Q: The target is copper resistance protein C from Idiomarinaceae: MFNKTIWAITLWFALALTNIAFAHSAVVFSSPANNSQLSEAPDAIHLEFNEDVRLLALELSGMEQGDVVIDFQRDRQAKDVFHINLPDLADDIYTITWTLIGADGHRVSGDIVFTLSSAG

The starting binder is a nanobody, numbered sequentially along its chain: QVQLQESGGGLVQPGGSLRLSCIASGRGFDLLVMGWFRQVPGKERTFVSGIVLDNDATYYVNSVKGRFTISRDRAKNTVYLQMNSLKPEDTAVYYCAARDRDRKKVYWGQGTQVTVSS

A: All structures and binding outcomes here are computed rather than measured.

Q: What does the first step, Val52→Asn in the binder's CDR2, do to the strength of the complex?

A: It is predicted to strengthen it greatly. Val52 packs against target Val113, whereas Asn52 hydrogen-bonds to target Asn35, which loses its bond to binder Asn55. Binder Tyr59 also gains packing against target Ile93 and Val113. An amide probably suits this spot because it can pair with the amide on the target's loop. This design becomes the incumbent, the best so far.

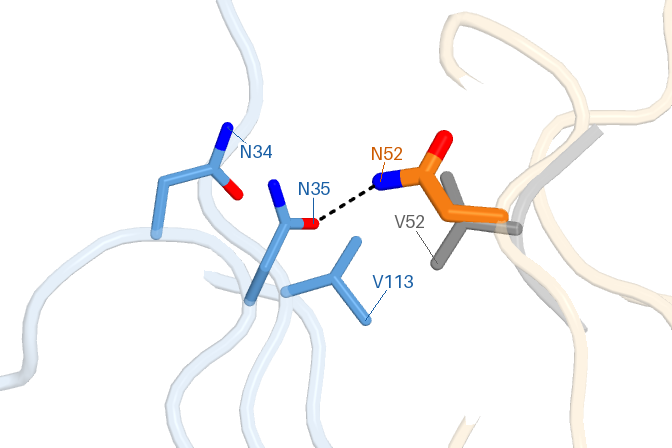
Val52→Asn beside target Asn34, Asn35 and Val113, with the old side chain gray, the new one orange and target residues blue. Throughout, dashed lines are the polar contacts of just the one model drawn; some don't hold up in repeat predictions, and the text doesn't count them.

Q: How does Lys104→Arg, in CDR3, alter the way the binder recognises the target?

A: Predicted recognition is essentially unchanged. Lys104 packs against target Glu59 and forms a salt bridge with it; arginine keeps the bridge without the packing. Either positive side chain seems to serve, and the incumbent keeps lysine.

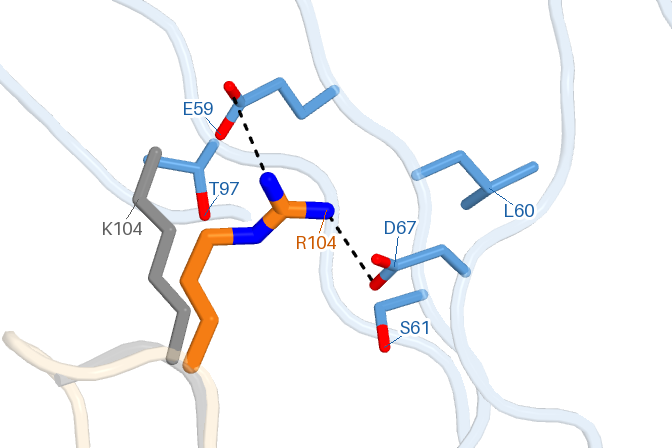
Lys104→Arg with target Glu59, Leu60, Ser61, Asp67 and Thr97.

Q: Rate Arg101→Asn, also in CDR3, as a change to binding.

A: Harmful, by prediction. Arg101 forms a salt bridge with target Asp111, which the shorter, neutral asparagine only grazes. Binder Lys104 also loses its bridge to target Glu59, so the cost may reflect both charge pairs. Arg101 stays.

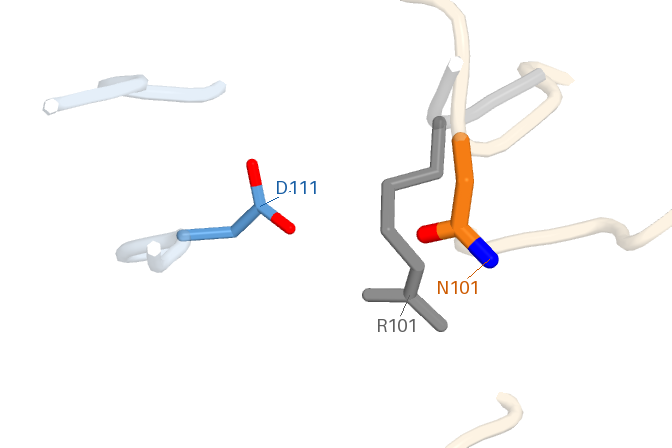
Arg101→Asn beside target Asp111.

Q: Does Gly28→Asp, in CDR1, leave the target bound more firmly than the incumbent does?

A: No, about as firmly in the model. Neither residue makes a lasting contact with the target, which probably explains the tolerance. Binder Tyr59 loses its packing on target Ile93 at no evident cost. Gly28 is kept.

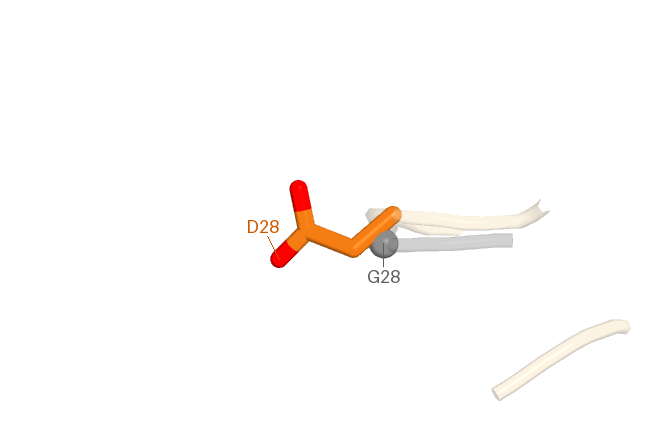
Gly28→Asp, with no target residue near enough to be drawn.

Q: Would Arg101→Tyr be likely to compromise the binder's hold?

A: Yes, the predicted hold is far weaker. Tyrosine gives up the salt bridge and hardly reaches target Asp111. With both a small and a large neutral residue faring worse, arginine's positive charge looks important, though the contacts do not explain why tyrosine costs more. The incumbent stands.

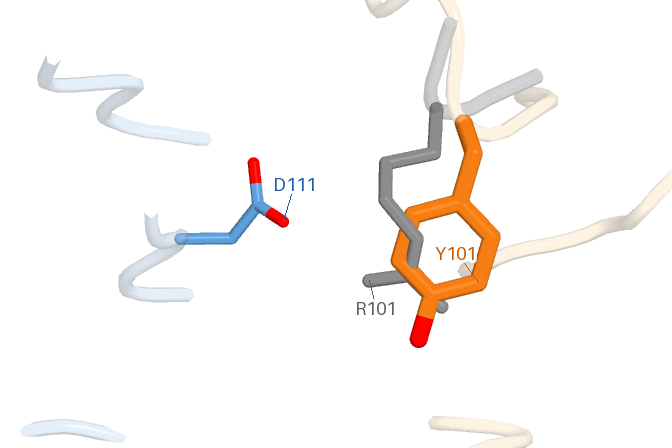
Arg101→Tyr beside target Asp111.

Q: What does Tyr59→Lys, in CDR2, do to the strength of the complex?

A: It weakens the modelled complex severely. Tyr59 hydrogen-bonds to target Asn35 and lies against Asn35, Gln37, Ile93, Val113 and Thr115. With lysine the binder shifts position: Lys59 packs on target Asp92 and Ile93 and forms a salt bridge with Glu64, while binder Arg45 loses its own bridge there. A flexible, charged chain seems a poor substitute for a broad ring on this largely uncharged surface. Tyr59 stays.

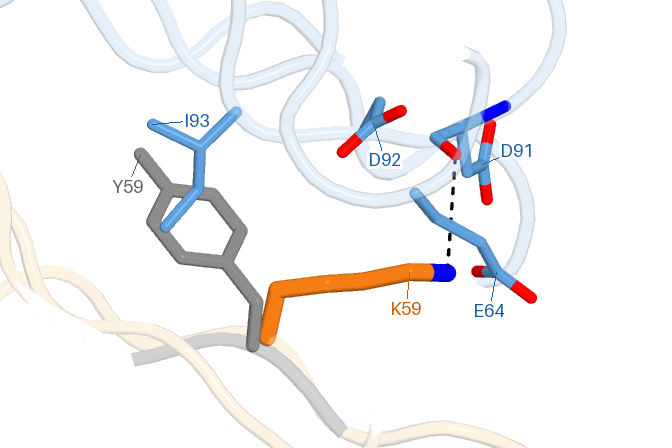
Tyr59→Lys with target Glu64, Asp91, Asp92 and Ile93, the old binder overlaid on the new pose.

Q: How does Ala97→Leu, at the base of CDR3, alter recognition?

A: Predicted recognition worsens sharply. Both residues pack against target Met63, but with leucine, binder Phe37 and Tyr59 lose contact with target Ile93, and binder Arg45 stops packing on target Glu64. Despite some new contacts elsewhere, the extra bulk appears to disturb a snug fit. Alanine is retained.

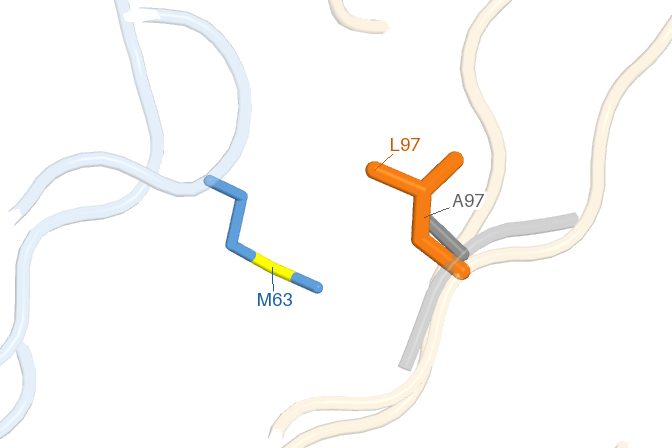
Ala97→Leu beside target Met63.

Q: Rate Asn52→Leu as a change to binding.

A: Very harmful, according to the prediction. Leucine trades the hydrogen bond to target Asn35 for packing on Val113, much like the original valine, and nearby binder residues lose some packing. Both hydrophobic residues trail asparagine, suggesting that the polar contact is what counts here. Asn52 stays.

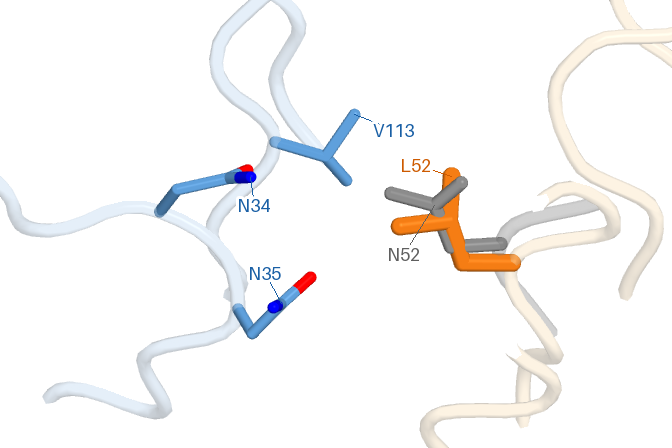
Asn52→Leu with target Asn34, Asn35 and Val113.

Q: Does Val106→Asn, in CDR3, leave the target bound more firmly than the incumbent does?

A: Yes, more firmly in the model. Val106 simply packs against target Met63. Asn106 preserves that contact and adds hydrogen bonds to the backbone of target Gly62 and Met63. Loops often leave backbone groups unpaired, and a short amide can plausibly satisfy them. This becomes the incumbent, carrying Asn52 and Asn106.

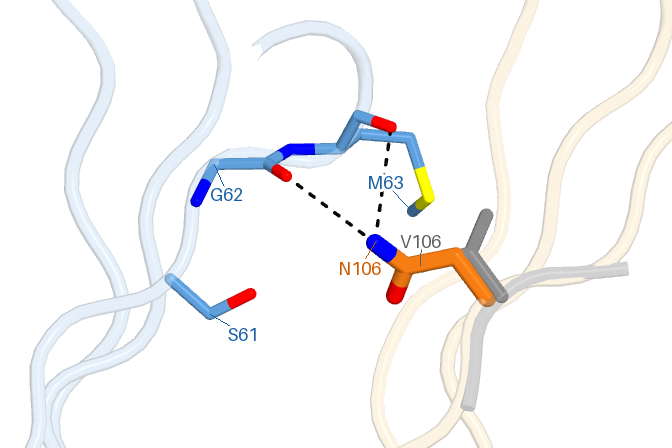
Val106→Asn with target Ser61, Gly62 and Met63.

Q: Would Leu32→Tyr in CDR1, together with Tyr59→His and Ala97→Leu, compromise the hold?

A: Yes, the predicted hold is much poorer. In the incumbent, Leu32 packs on target Thr95, Asp111 and Val113, Tyr59 covers the patch around target Ile93, and Ala97 meets target Met63. The variant cannot be placed reliably, so its contacts are unknown. Leu97 is a suspect, having fared badly alone, but the others may contribute. None is kept.

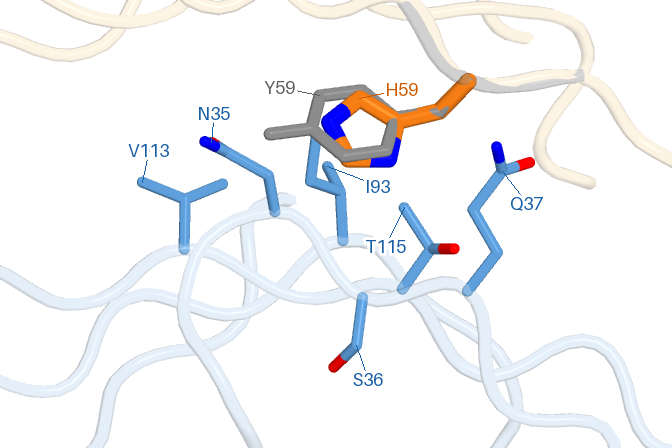
Tyr59→His with target Asn35, Ser36, Gln37, Ile93, Val113 and Thr115, the variant overlaid on the earlier design's pose.

Q: With Asn106 now present, what does Lys104→Arg do to the strength of the complex?

A: Nothing notable is predicted. Arginine keeps the salt bridge to target Glu59, packs against it and adds a hydrogen bond to target Thr99. Extra contacts evidently need not improve a design, and lysine remains.

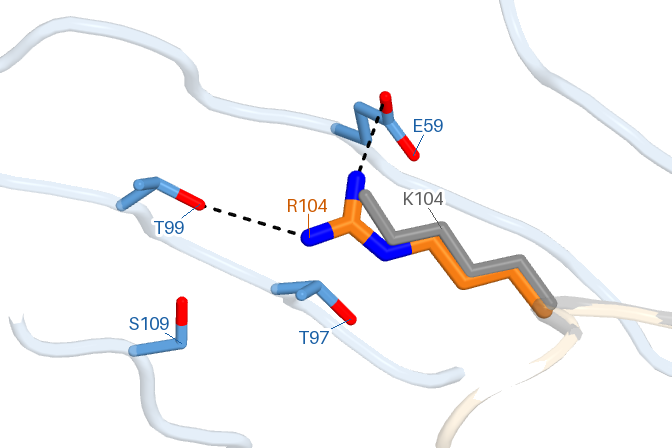
Lys104→Arg with target Glu59, Thr97, Thr99 and Ser109.

Q: How does Leu32→Ile alter recognition?

A: Computed recognition stays about the same. The isomer still packs on target Thr95 and Asp111 but no longer on Val113, and binder Asp54 comes close to the similarly charged target Asp111. The exact shape at position 32 seems to matter little. The incumbent keeps leucine.

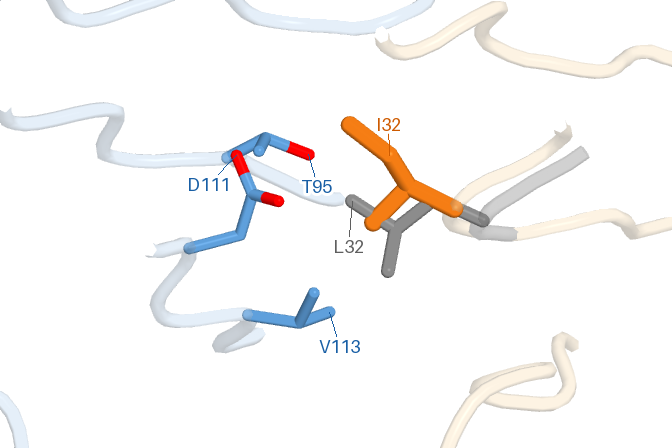
Leu32→Ile with target Thr95, Asp111 and Val113.

Q: Rate the combination of Val33→Leu in CDR1 with Asn55→Arg and Tyr59→Arg in CDR2.

A: Harmful, the prediction says. Leu33 keeps valine's packing on target Met63, Ile93 and Val113, and Arg55, like asparagine, only brushes target Asn34 and Asn35. Arg59 hydrogen-bonds to the backbone of target Asn35 and packs on Asn35 and Ser36, but gives up the ring's contacts with Gln37, Ile93, Val113 and Thr115. That loss is a plausible cause, though this step cannot separate the changes. All are dropped.

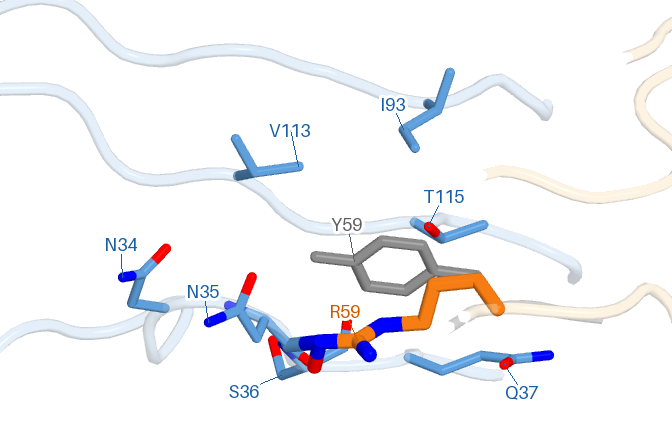
Tyr59→Arg with target Asn34, Asn35, Ser36, Gln37, Ile93, Val113 and Thr115.

Q: Does Asn106→Ile leave the target bound more firmly than the incumbent does?

A: No, less firmly in the model. Isoleucine packs on target Met63, but its side chain cannot hydrogen-bond to the backbone of Gly62 and Met63. As with valine, packing alone seems to be worth less than packing with those bonds. Asn106 stays.

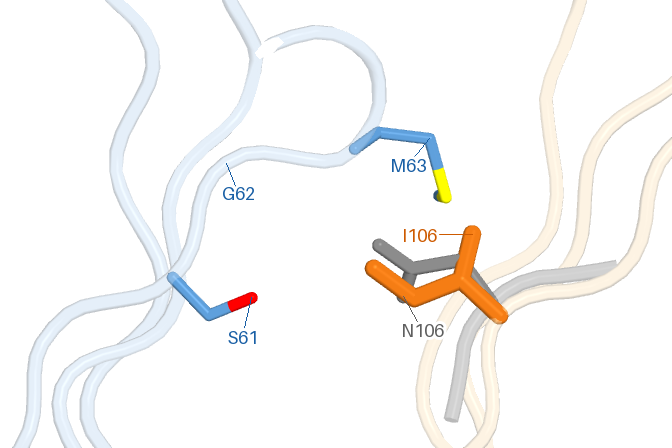
Asn106→Ile with target Ser61, Gly62 and Met63.

Q: Would Tyr59→Asp, with Arg99→Glu and Arg101→Ala in CDR3, compromise the hold?

A: Yes, severely, by prediction. The changes remove the ring at 59, Arg99's hydrogen bond to target Ser61 and packing on Thr95, and Arg101's salt bridge to target Asp111. No dependable binding arrangement emerges. Making the binder more negative opposite an acidic surface may well be unfavorable, but no single change can be blamed. The incumbent stands.

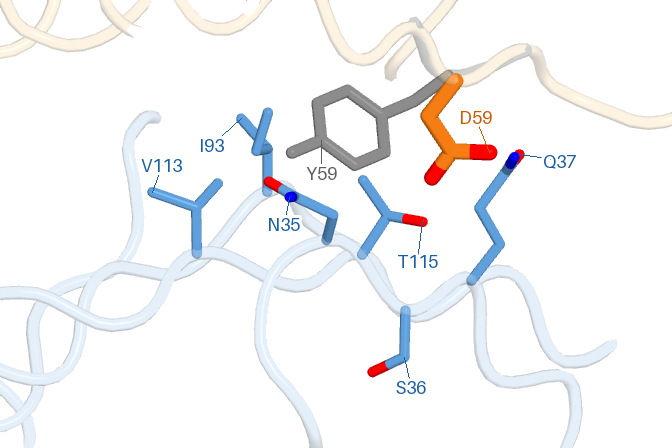
Tyr59→Asp with target Asn35, Ser36, Gln37, Ile93, Val113 and Thr115, the variant overlaid on the earlier design's pose.

Q: What does Leu32→Thr do to the strength of the complex?

A: Nothing notable in the prediction. The smaller threonine loses leucine's packing and only skims target Asp111, so that packing probably contributes little. Leucine stays.

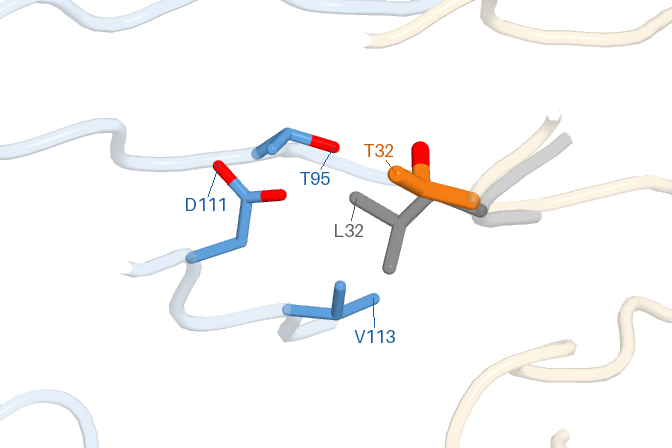
Leu32→Thr with target Thr95, Asp111 and Val113.

Q: How does Leu32→Lys alter recognition?

A: Predicted recognition worsens. Lysine forms a salt bridge with target Asp111 and loses the packing on Thr95 and Val113. Threonine loses that packing harmlessly, so the contacts alone do not explain the drop. Perhaps a charge is costly to bury here, especially when binder Arg101 already pairs with target Asp111. The change is discarded.

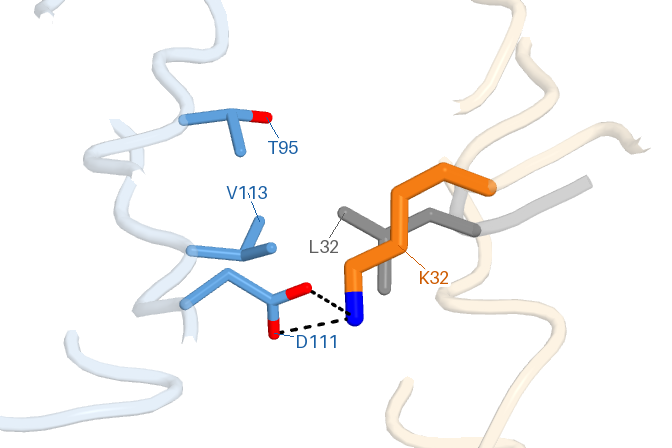
Leu32→Lys with target Thr95, Asp111 and Val113.

Q: Rate Val33→Ser as a change to binding.

A: Harmful, as modelled. Val33 sits against target Met63, Ile93 and Val113, while serine makes only faint contact with Met63. A small polar group probably leaves this hydrophobic patch poorly covered, and new contacts by other binder residues do not make up for it. Val33 stays.

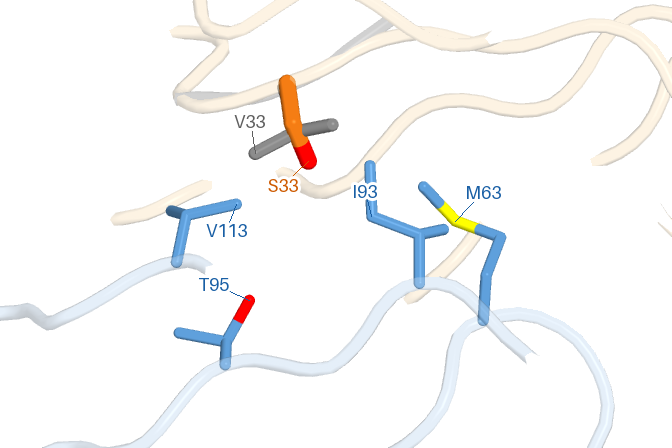
Val33→Ser with target Met63, Ile93, Thr95 and Val113.

Q: Do Leu32→Ile, Asn55→Asp and Tyr59→Phe together leave the target bound more firmly than the incumbent does?

A: Yes, more firmly by prediction. Asp55 hydrogen-bonds to target Asn35, which Asn55 scarcely meets. Phe59 gives up tyrosine's hydrogen bond to that residue, but keeps the ring's packing and extends it to target Phe114. Ile32 packs on target Thr95 and Asp111. Since Ile32 is neutral alone, the gain may come from position 55, position 59 or the combination. All are carried into the new incumbent.

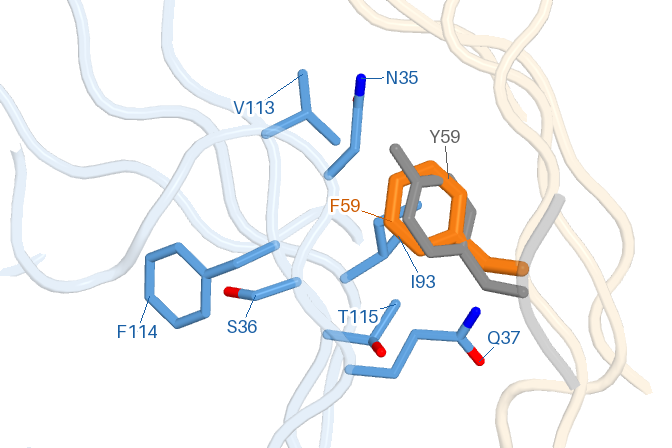
Tyr59→Phe with target Asn35, Ser36, Gln37, Ile93, Val113, Phe114 and Thr115.

Q: Which design is best overall?

A: That last one, which differs from the start by Leu32→Ile, Val52→Asn, Asn55→Asp, Tyr59→Phe and Val106→Asn. Its interface is modelled with confidence, and it is predicted to bind far better than the starting nanobody.

Its sequence is: QVQLQESGGGLVQPGGSLRLSCIASGRGFDLIVMGWFRQVPGKERTFVSGINLDDDATFYVNSVKGRFTISRDRAKNTVYLQMNSLKPEDTAVYYCAARDRDRKKNYWGQGTQVTVSS

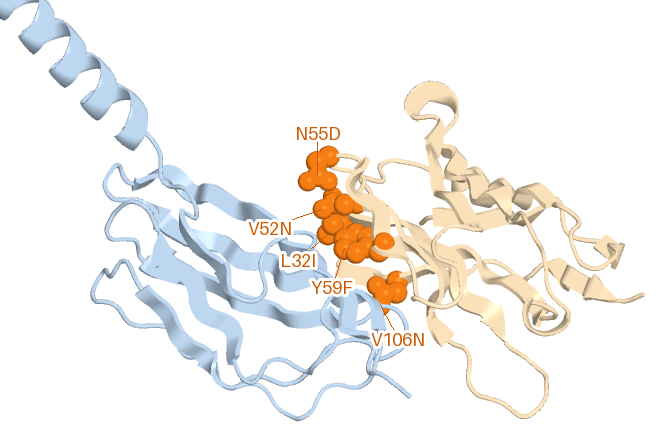
The whole final complex, with the target pale blue, the binder pale orange and the side chains that differ from the start as orange spheres.

Q: What does this target want from a binder?

A: The predictions favor short polar side chains facing its loops: binder Asn52 at target Asn35, and binder Asn106 at the backbone of target Gly62 and Met63. Binder Asp55 also pairs with target Asn35, though its benefit is not isolated.

On the target's Met63, Ile93, Val113 and Thr115 surface, they favor closely fitted, largely hydrophobic residues: phenylalanine or tyrosine at binder position 59, valine at 33 and a small alanine at 97. Binder framework residues Phe37, Phe47 and Trp108 also pack here, and Arg45 pairs with target Glu64, but none is varied in these steps.

Opposite the target's acids they favor positive charge, with arginine at binder position 101 for Asp111 and lysine or arginine at 104 for Glu59. Binder position 28 tolerates aspartate, and 32 accepts leucine, isoleucine or threonine.

They disfavor hydrophobic replacements at binder positions 52 and 106, extra bulk at 97, serine at 33, a neutral residue at 101, and lysine at 32 or 59, even where it brings a new salt bridge.